# Substitutions in a nanobody designed against a *Caldisphaera* lipoate–protein ligase

The starting design was a nanobody that lay along a strand of the *Caldisphaera* lipoate–protein ligase, with side chains from its second complementarity-determining region (CDR2) reaching a neighbouring helix. All structures and binding effects described here were predicted by computation, and none was measured.

Target sequence: MGICELKAKKGLIRVSSQQDKGKIKSISITGDFMVFPEDVIWEMEKGLIGIDVDEKNIREMVKKYLSNAKLMGSSIDDFVEVIICSLRGE

Starting design: EVQLVESGGGLVQPGGSLRLSCAASGVPSEFYKRGWFRQAPGKGREFVATHSSNDRMVRTNYADSVKGRFTISRDNAGNSVYLQMNSLRAEDTAVYYCLFQEEDDEDEEDDPTYWGQGTQVTVSS

This is the structural model for those sequences.
């Protein structure tokens, strides 16, 4: 299980994830970041389960869920970076 | 030269808690990977936890056997790494070694690993 925390311009993004056979098995995105509407985060968590672990797929999915959300003090790149960090092997 | 000094080991009953500390001196970089391994008598050295950080990102990893019970952390200056051990069990009995490793983006084979002397943790009723 990988856990990464990213210090955004405003707030902290914490991601805990597991992968199985190169696919995301579970992912939890928490912290004190500000995203509106907030329910987009747990929709994104659900949408990421089962996708192949690679940067292009993850970036496309994060963009899909966050492009119409209001991000205050963080960016789509911040979420992509911390999600990938949590999935990196030892 | 890098020197690592561990402390905080001891004898504790099952279900108890200990906090291990590792103080480093002579560390040239704030981007060292920090961690804890342990070795029980007659067994090989076992991974426990690692903490890697820079100005923006913190990464932690835990062995499955300690996940949820142990927490790795560091001080803000980066000269110390800690291991908070809760809900201790007999199988946690081992010598605990801290390590620091320079994290190089291009060639990890050239990065030295520095080990502490070890601190004994004994979990017994």
């Amino acid at each position: 299980m990988g856990i990464c925390e990213l210090k955004a311009k405003k707030g902290l993004i914490r991601v805990s994830s597991q992968q199985d056979k190169g696919k995301i098995k579970s992912i939890s995105i928490t912290g004190d970041f500000m995203v509106f509407p907030e329910d987009v985060i747990w929709e994104m968590e659900k949408g990421l389960i089962g996708i192949d672990v690679d940067e292009k797929n993850i970036r496309e999915m994060v963009k899909k869920y966050l492009s119409n959300a209001k991000l205050m003090g963080s960016s789509i790149d911040d979420f992509v970076e911390v999600i990938i960090c949590s999935l990196r092997g030892e | 030269e890098v020197q690592l000094v561990e402390s905080g080991g001891g004898l504790v009953q099952p279900g108890g808690s200990l906090r291990l500390s590792c103080a480093a001196s002579g560390v040239p970089s704030e981007f060292y990977k920090r961690g804890w391994f342990r070795q029980a008598p007659g067994k090989g050295r076992e991974f426990v936890a690692t903490h890697s950080s820079n100005d923006r990102m913190v990464r932690t990893n835990y062995a499955d056997s300690v996940k949820g019970r142990f927490t790795i952390s560091r001080d803000n200056a980066g000269n110390s790494v800690y291991l908070q051990m809760n809900s201790l069990r007999a199988e946690d009995t081992a010598v605990y070694y801290c390590l620091f490793q320079e994290e190089d983006d291009e060639d990890e084979e050239d990065d030295p690993t520095y080990w502490g002397q070890g601190t004994q943790v004994t979990v017994s009723s």

Numbering is sequential along each chain, and residues belong to the binder unless assigned to the target. Arg56, Val58 and Thr60 formed backbone hydrogen bonds with target Lys7, Glu5 and Ile3, respectively. Arg56 also made salt bridges with target Asp78 and Glu81, while Met57 and Arg59 touched both strand and helix. Framework Lys67 rested against target Met1. Each trial was compared with the best design up to that point, called the parent.

## Trial 1: p.Arg34Met and p.Asp107Gly

Predicted binding was essentially unchanged by p.Arg34Met in CDR1 and p.Asp107Gly in CDR3. Neither position engaged the target consistently before or after losing its charge. Tyr62 gained contact with target Ile3, but the parent was retained.

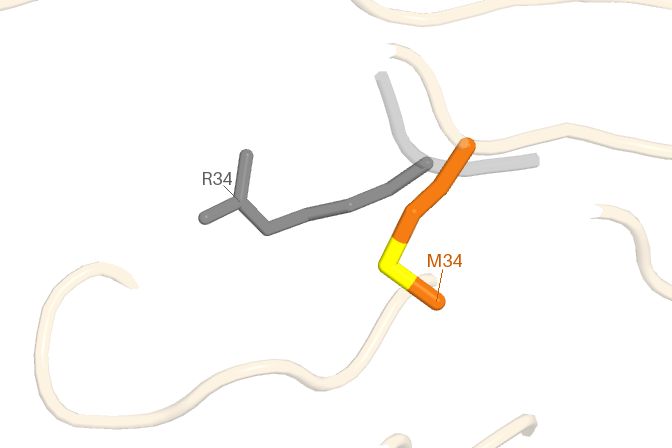
Close-up of p.Arg34Met, with the old side chain gray and the new one orange; target residues, blue elsewhere, are too distant to appear. Here and below, any dashes link polar atoms that lie close in one sampled model; the discussion ignores those that don't recur across predictions.

## Trial 2: p.Asp55Leu and p.Met57Phe

The CDR2 pair p.Asp55Leu and p.Met57Phe caused a large predicted loss. Asp55 had only grazed target Lys7, whereas Met57 had nestled among target Leu6, Glu81, Val82 and Cys85. The variant could not be placed reliably, and the effects of removing a charge and adding a ring could not be separated.

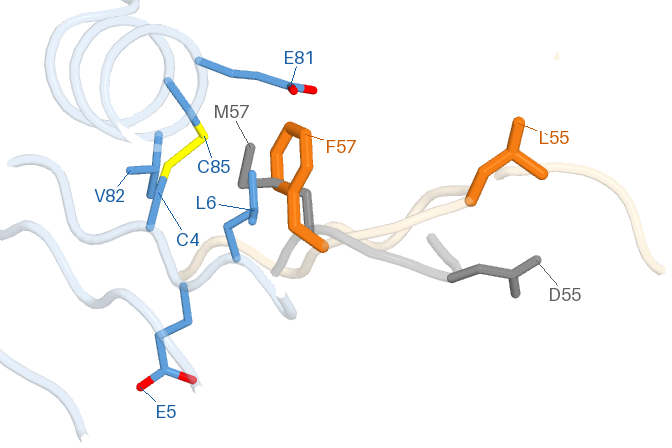
The substitutions p.Met57Phe and p.Asp55Leu, overlaid on the parent's pose, with target Leu6, Glu81, Val82 and Cys85.

## Trial 3: p.Asp55Asn and p.Val58Phe

With p.Asp55Asn and p.Val58Phe, computed binding went down. Val58 had paired its backbone with target Glu5, but the variant's placement was uncertain. A bulky ring may have disturbed that pairing, or Asp55, replaced here again, may have helped to shape CDR2.

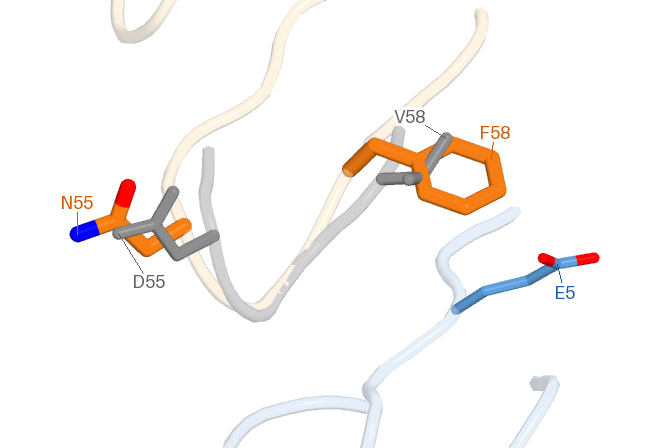
The substitutions p.Val58Phe and p.Asp55Asn with target Glu5.

## Trial 4: p.Val58Glu and p.Arg59Phe

The modelled interaction became far weaker with p.Val58Glu and p.Arg59Phe. Arg59 had lain against target Cys4, Cys85 and Arg88, donating a hydrogen bond to the last residue's backbone, which a phenylalanine side chain cannot do. Glu58 might also have repelled target Glu5, although no dependable complex emerged to support either inference.

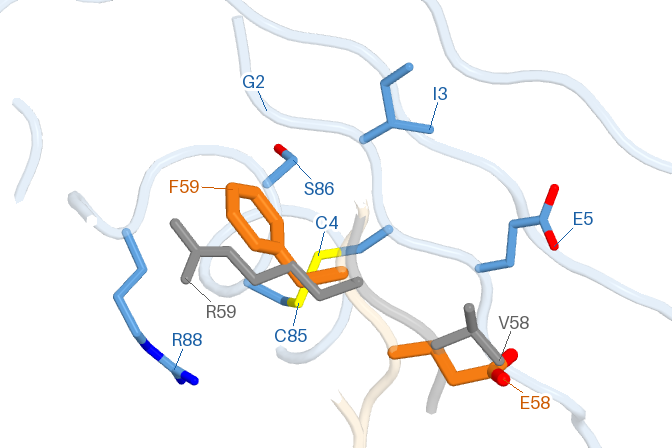
The substitutions p.Arg59Phe and p.Val58Glu, overlaid on the parent's pose, with target Cys4, Glu5, Cys85 and Arg88.

## Trial 5: p.Met57His, p.Asp107Gly and p.Asp110Val

The variant carrying p.Met57His, p.Asp107Gly and p.Asp110Val greatly underperformed in silico. Its contacts could not be assigned. Of the replaced residues, only Met57 had held the target, suggesting that polar histidine suited that largely nonpolar site poorly, though the CDR3 substitutions may have contributed.

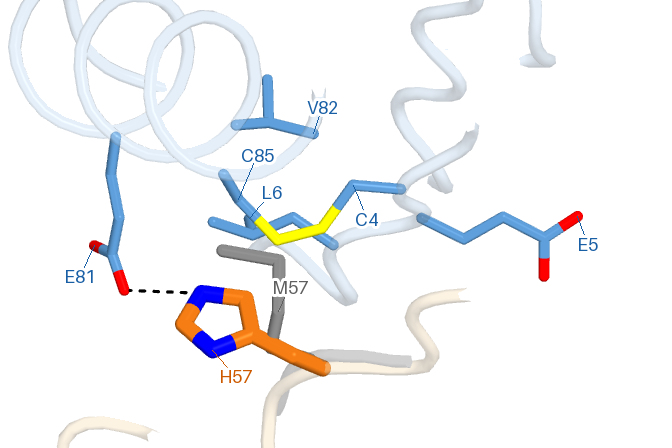
The substitution p.Met57His with target Leu6, Glu81, Val82 and Cys85.

## Trial 6: p.Ser53Ile, p.Met57Phe and p.Val58Ile

Together, p.Ser53Ile, p.Met57Phe and p.Val58Ile strengthened predicted binding and were carried forward. Phe57 kept methionine's contacts and added target Cys4, Ile58 preserved the backbone pairing with target Glu5, and position 53 remained uninvolved. Tyr62 gained contact with target Met1, while Arg56 lost its backbone bond to target Lys7 and Arg59 lost contact with target Cys4.

The ring plausibly filled the space between strand and helix more fully, and β-branched isoleucine, like valine, favors strand geometry. No substitution was isolated, but phenylalanine was evidently tolerated here, shifting suspicion in trial 2 toward p.Asp55Leu.

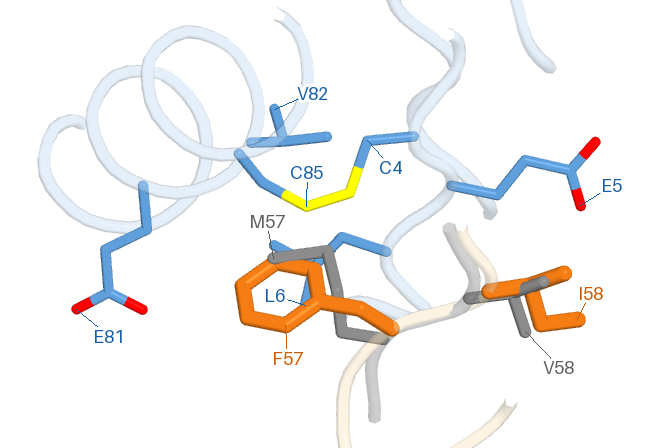
The substitutions p.Met57Phe and p.Val58Ile with target Cys4, Glu5, Leu6, Glu81, Val82 and Cys85.

## Trial 7: p.Phe57Gln and p.Arg59His

A large predicted loss followed p.Phe57Gln and p.Arg59His. No reliable arrangement was found. Glutamine probably could not replace the ring's nonpolar packing, and histidine may have been too short to reach the backbone of target Arg88 and Gly89, where Arg59 had formed hydrogen bonds.

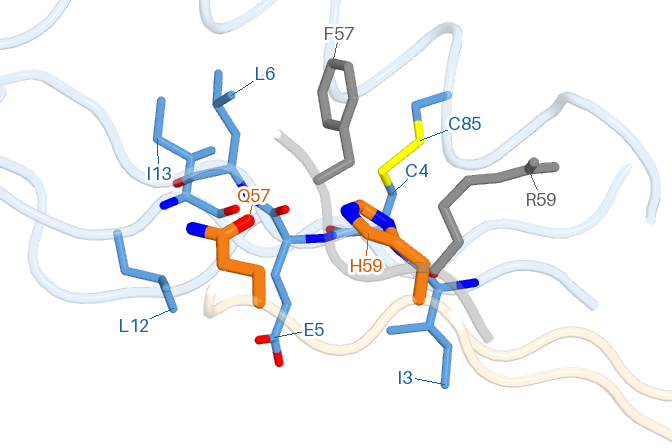
The substitutions p.Arg59His and p.Phe57Gln, overlaid on the parent's pose, with target Cys4, Leu6 and Cys85.

## Trial 8: p.Ser52Ala and p.Asp107Gly

Computed binding went up with p.Ser52Ala in CDR2 and p.Asp107Gly in CDR3, and this variant became the parent. Neither position made a persistent target contact before or after, and Arg59 lost its hydrogen bonds to target Arg88 and Gly89. The contacts therefore did not explain the gain.

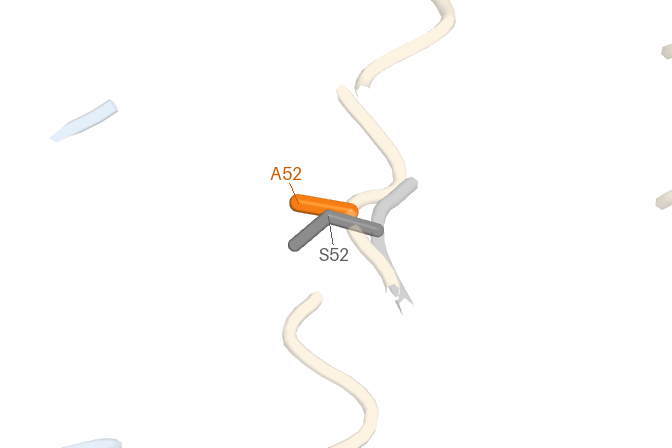
The substitution p.Ser52Ala, with no target residue near enough to draw.

## Trial 9: p.Arg56Val and p.Ile58Leu

Predicted binding was much weaker after p.Arg56Val and p.Ile58Leu. Arg56 had leaned on target Leu6 and formed a salt bridge with target Glu81, which short, neutral valine could not reproduce. Leucine may also have supported the pairing with target Glu5 less well, but the new geometry was unresolved.

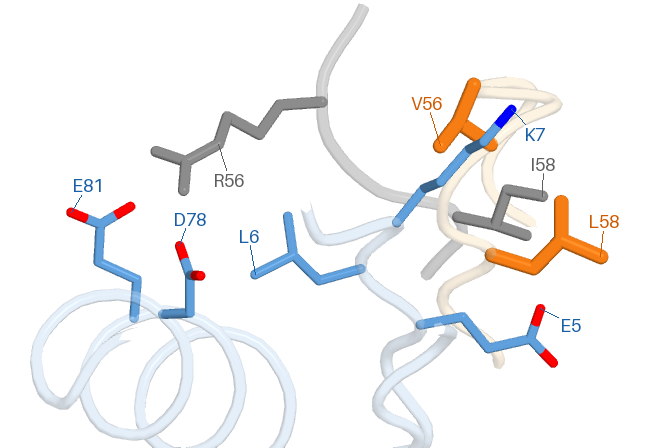
The substitutions p.Arg56Val and p.Ile58Leu, overlaid on the parent's pose, with target Glu5, Leu6, Asp78 and Glu81.

## Trial 10: p.Glu106Asp and p.Thr113Val

The CDR3 substitutions p.Glu106Asp and p.Thr113Val left computed binding about level and were not kept. One shortened an acidic side chain and the other exchanged a hydroxyl for a methyl group, at positions without lasting target contact in either design.

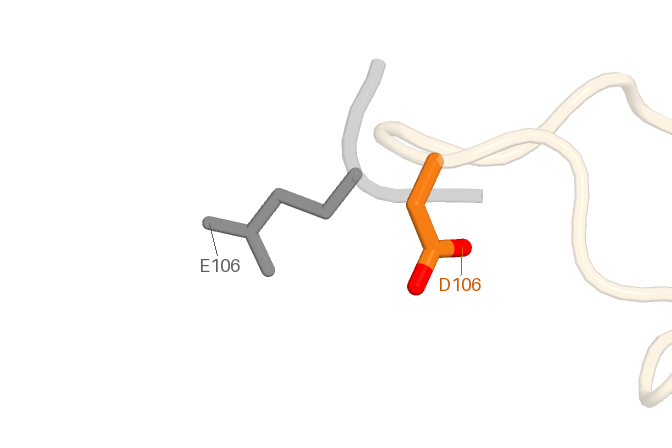
The substitution p.Glu106Asp, with the parent overlaid on the new pose and no target residue in range.

## Trial 11: p.Arg56Met and p.Arg59Glu

Introducing p.Arg56Met and p.Arg59Glu sharply weakened the modelled interaction. The variant had no well-defined placement. Methionine could not preserve the salt bridge to target Glu81. Although Arg59 had sat near the like charge of target Arg88, any benefit from reversing its charge was apparently outweighed.

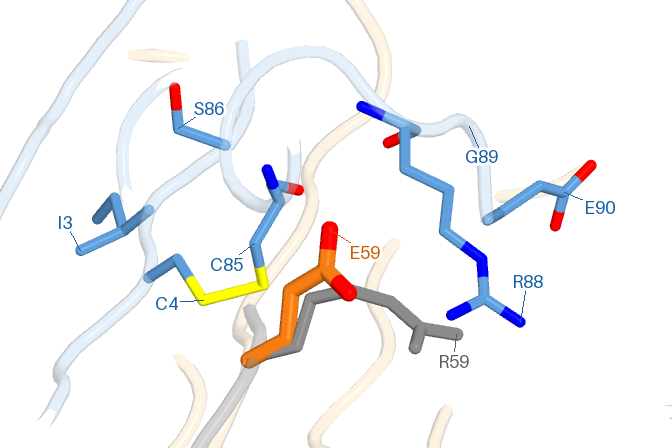
The substitution p.Arg59Glu, overlaid on the parent's pose, with target Cys85, Arg88 and Glu90.

## Trial 12: p.Asp105Glu and p.Asp111Gly

The design with p.Asp105Glu and p.Asp111Gly outperformed the parent in silico and replaced it. Neither the old nor the new residues touched the target steadily. A more flexible, less acidic CDR3 might have helped, but the contacts offered no direct explanation.

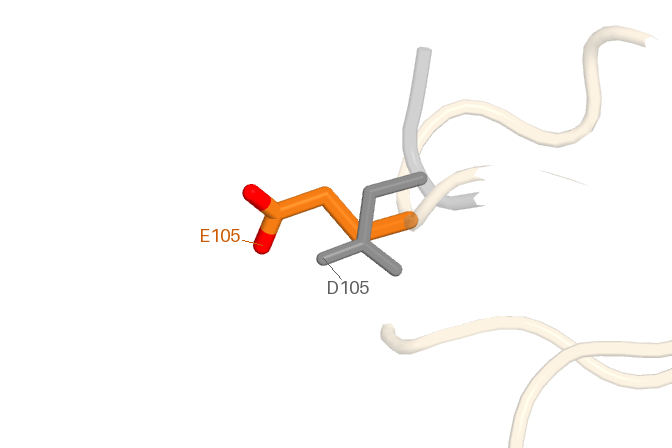
The substitution p.Asp105Glu, with no target residue close enough to show.

## Trial 13: p.Ile58Met, p.Glu106Leu and p.Glu108Arg

Combining p.Ile58Met, p.Glu106Leu and p.Glu108Arg produced a predicted loss. In the parent, Glu108 had formed a salt bridge with target Arg88; Arg108 made no stable contact, and position 106 only brushed that target arginine in both designs. Met58 kept the backbone bond to target Glu5 and added packing against it.

Thr50 gained a hydrogen bond to target Glu90 and Arg56 gained contact with target Leu6, while Asn61 lost its bond to the backbone of target Gly89. The lost polar interactions may have mattered more than the additions.

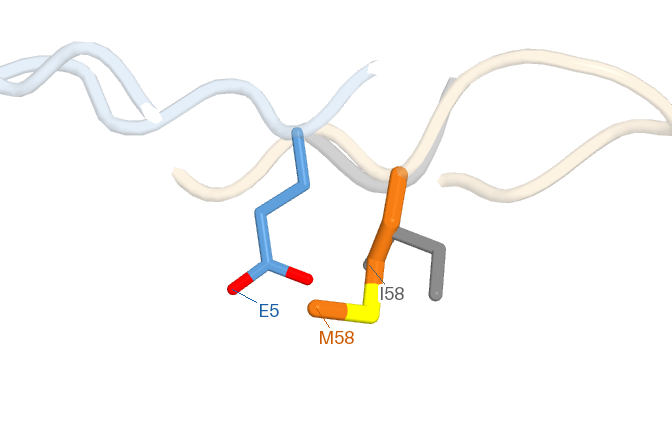
The substitution p.Ile58Met with target Glu5.

## Trial 14: p.Phe57Tyr, p.Ile58Thr and p.Arg59Thr

Computed binding fell steeply with p.Phe57Tyr, p.Ile58Thr and p.Arg59Thr. Each put a hydroxyl into the central CDR2 segment, and no trustworthy pose resulted. Burying tyrosine's hydroxyl may have been costly, and Thr59 probably lacked arginine's reach toward target Cys85 and Arg88.

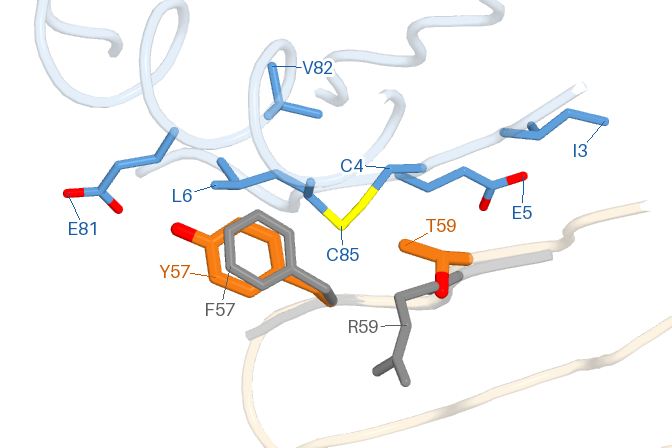
The substitutions p.Phe57Tyr and p.Arg59Thr, overlaid on the parent's pose, with target Cys4, Leu6, Val82 and Cys85.

## Trial 15: p.Arg56His, p.Phe57Ala and p.Gly107Asn

With p.Arg56His, p.Phe57Ala and p.Gly107Asn, the design underperformed by a wide margin in silico. Its contacts were uncertain. Mostly neutral histidine was unlikely to sustain the salt bridges to target Asp78 and Glu81, and alanine removed the ring between strand and helix. Asparagine might also have disturbed the hydrogen bond from the Gly107 backbone to target Arg88.

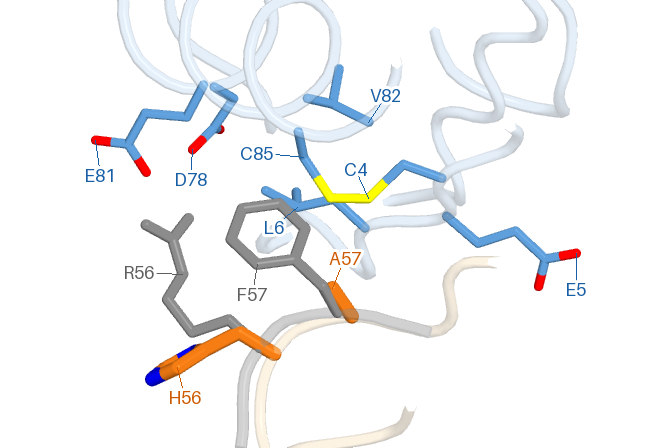
The substitutions p.Phe57Ala and p.Arg56His, overlaid on the parent's pose, with target Leu6, Asp78, Glu81 and Val82.

## Trial 16: p.Arg56His and p.Arg59Ile

The pair p.Arg56His and p.Arg59Ile made predicted binding far weaker. Even with Phe57 intact, no convincing complex formed. This suggested that the ring could not compensate for replacing both arginines, which had supplied salt bridges to target Asp78 and Glu81 and packing against target Cys85 and Arg88.

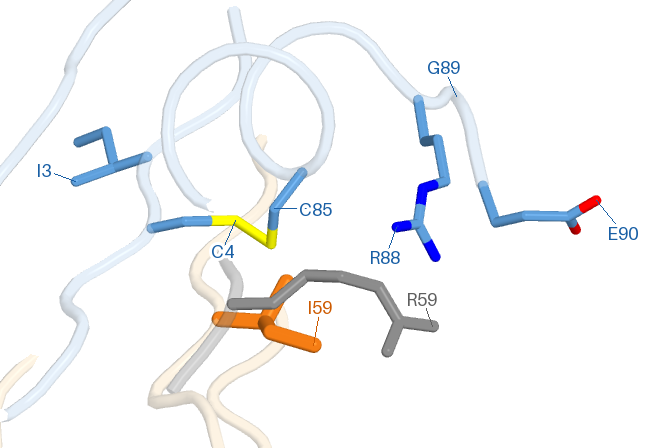
The substitution p.Arg59Ile with target Cys4, Cys85 and Arg88.

## Trial 17: p.Tyr32Asn and p.Asp104Ser

A predicted gain came from p.Tyr32Asn in CDR1 and p.Asp104Ser in CDR3, and both were kept. Position 32 still made no consistent contact, whereas position 104, previously unengaged, now hydrogen-bonded through its backbone to target Arg88. Glu103 and Glu106 settled against the same arginine and Asp110 formed a salt bridge with it, although Phe57 lost contact with target Cys4. The gathering of CDR3 around target Arg88 plausibly explained the gain, but neither substitution was tested alone.

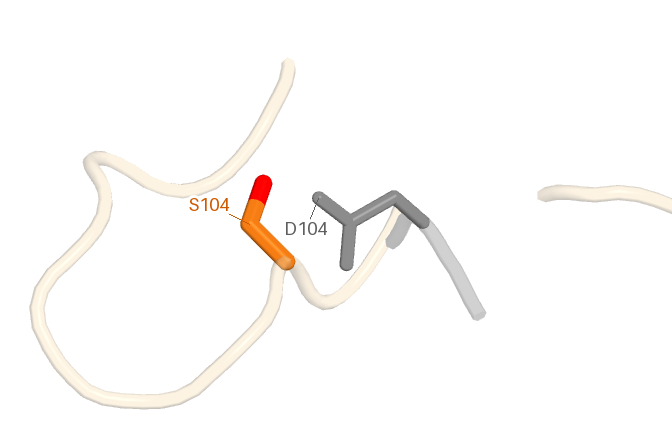
The substitution p.Asp104Ser, with the parent overlaid on the new pose and no target residue near enough to draw.

## The accumulated substitutions

The design from trial 17 was the best overall, with far stronger predicted binding than the start and a confidently modelled interface. It carried p.Tyr32Asn, p.Ser52Ala, p.Ser53Ile, p.Met57Phe, p.Val58Ile, p.Asp104Ser, p.Asp105Glu, p.Asp107Gly and p.Asp111Gly.

Final design: EVQLVESGGGLVQPGGSLRLSCAASGVPSEFNKRGWFRQAPGKGREFVATHAINDRFIRTNYADSVKGRFTISRDNAGNSVYLQMNSLRAEDTAVYYCLFQEESEEGEEDGPTYWGQGTQVTVSS

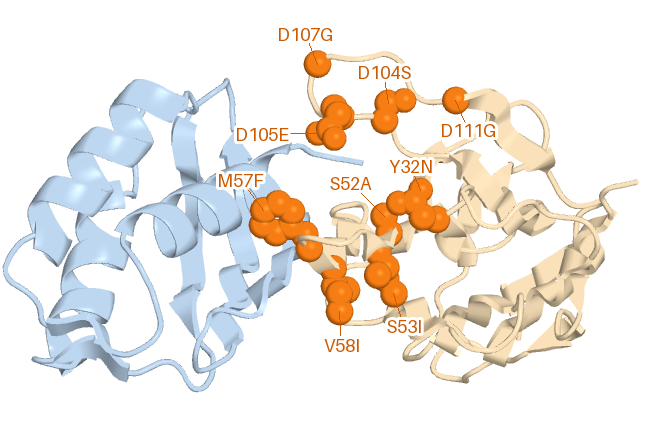
The final complex, with the target pale blue, the binder pale orange and side chains that differ from the start as orange spheres.

## What the predictions favored

The predictions favored an interface centered on binder positions 56 to 59. Arginine at 56 met the acidic target residues Asp78 and Glu81. A large nonpolar side chain at 57, phenylalanine in the best design, fitted against target Leu6, Val82 and Cys85. Isoleucine or valine at 58 suited backbone pairing with target Glu5, and arginine at 59 reached target Cys85 and the backbone of target Gly89 despite a nearby positive charge.

Around this center, Thr60 and Tyr62 extended the pairing to target Ile3 and Met1. Phe47 and Asn61 contacted the target's C-terminal end, and Lys67 met target Met1 and Gln18. In CDR3, the predictions favored acidic side chains and backbone hydrogen bonding around target Arg88.

They argued against replacing either CDR2 arginine, putting small or polar residues at 57 and, more tentatively, altering Asp55 or making position 108 positive. Because every trial combined substitutions, these preferences remained inferences, and several predicted gains involved positions with no direct target contact.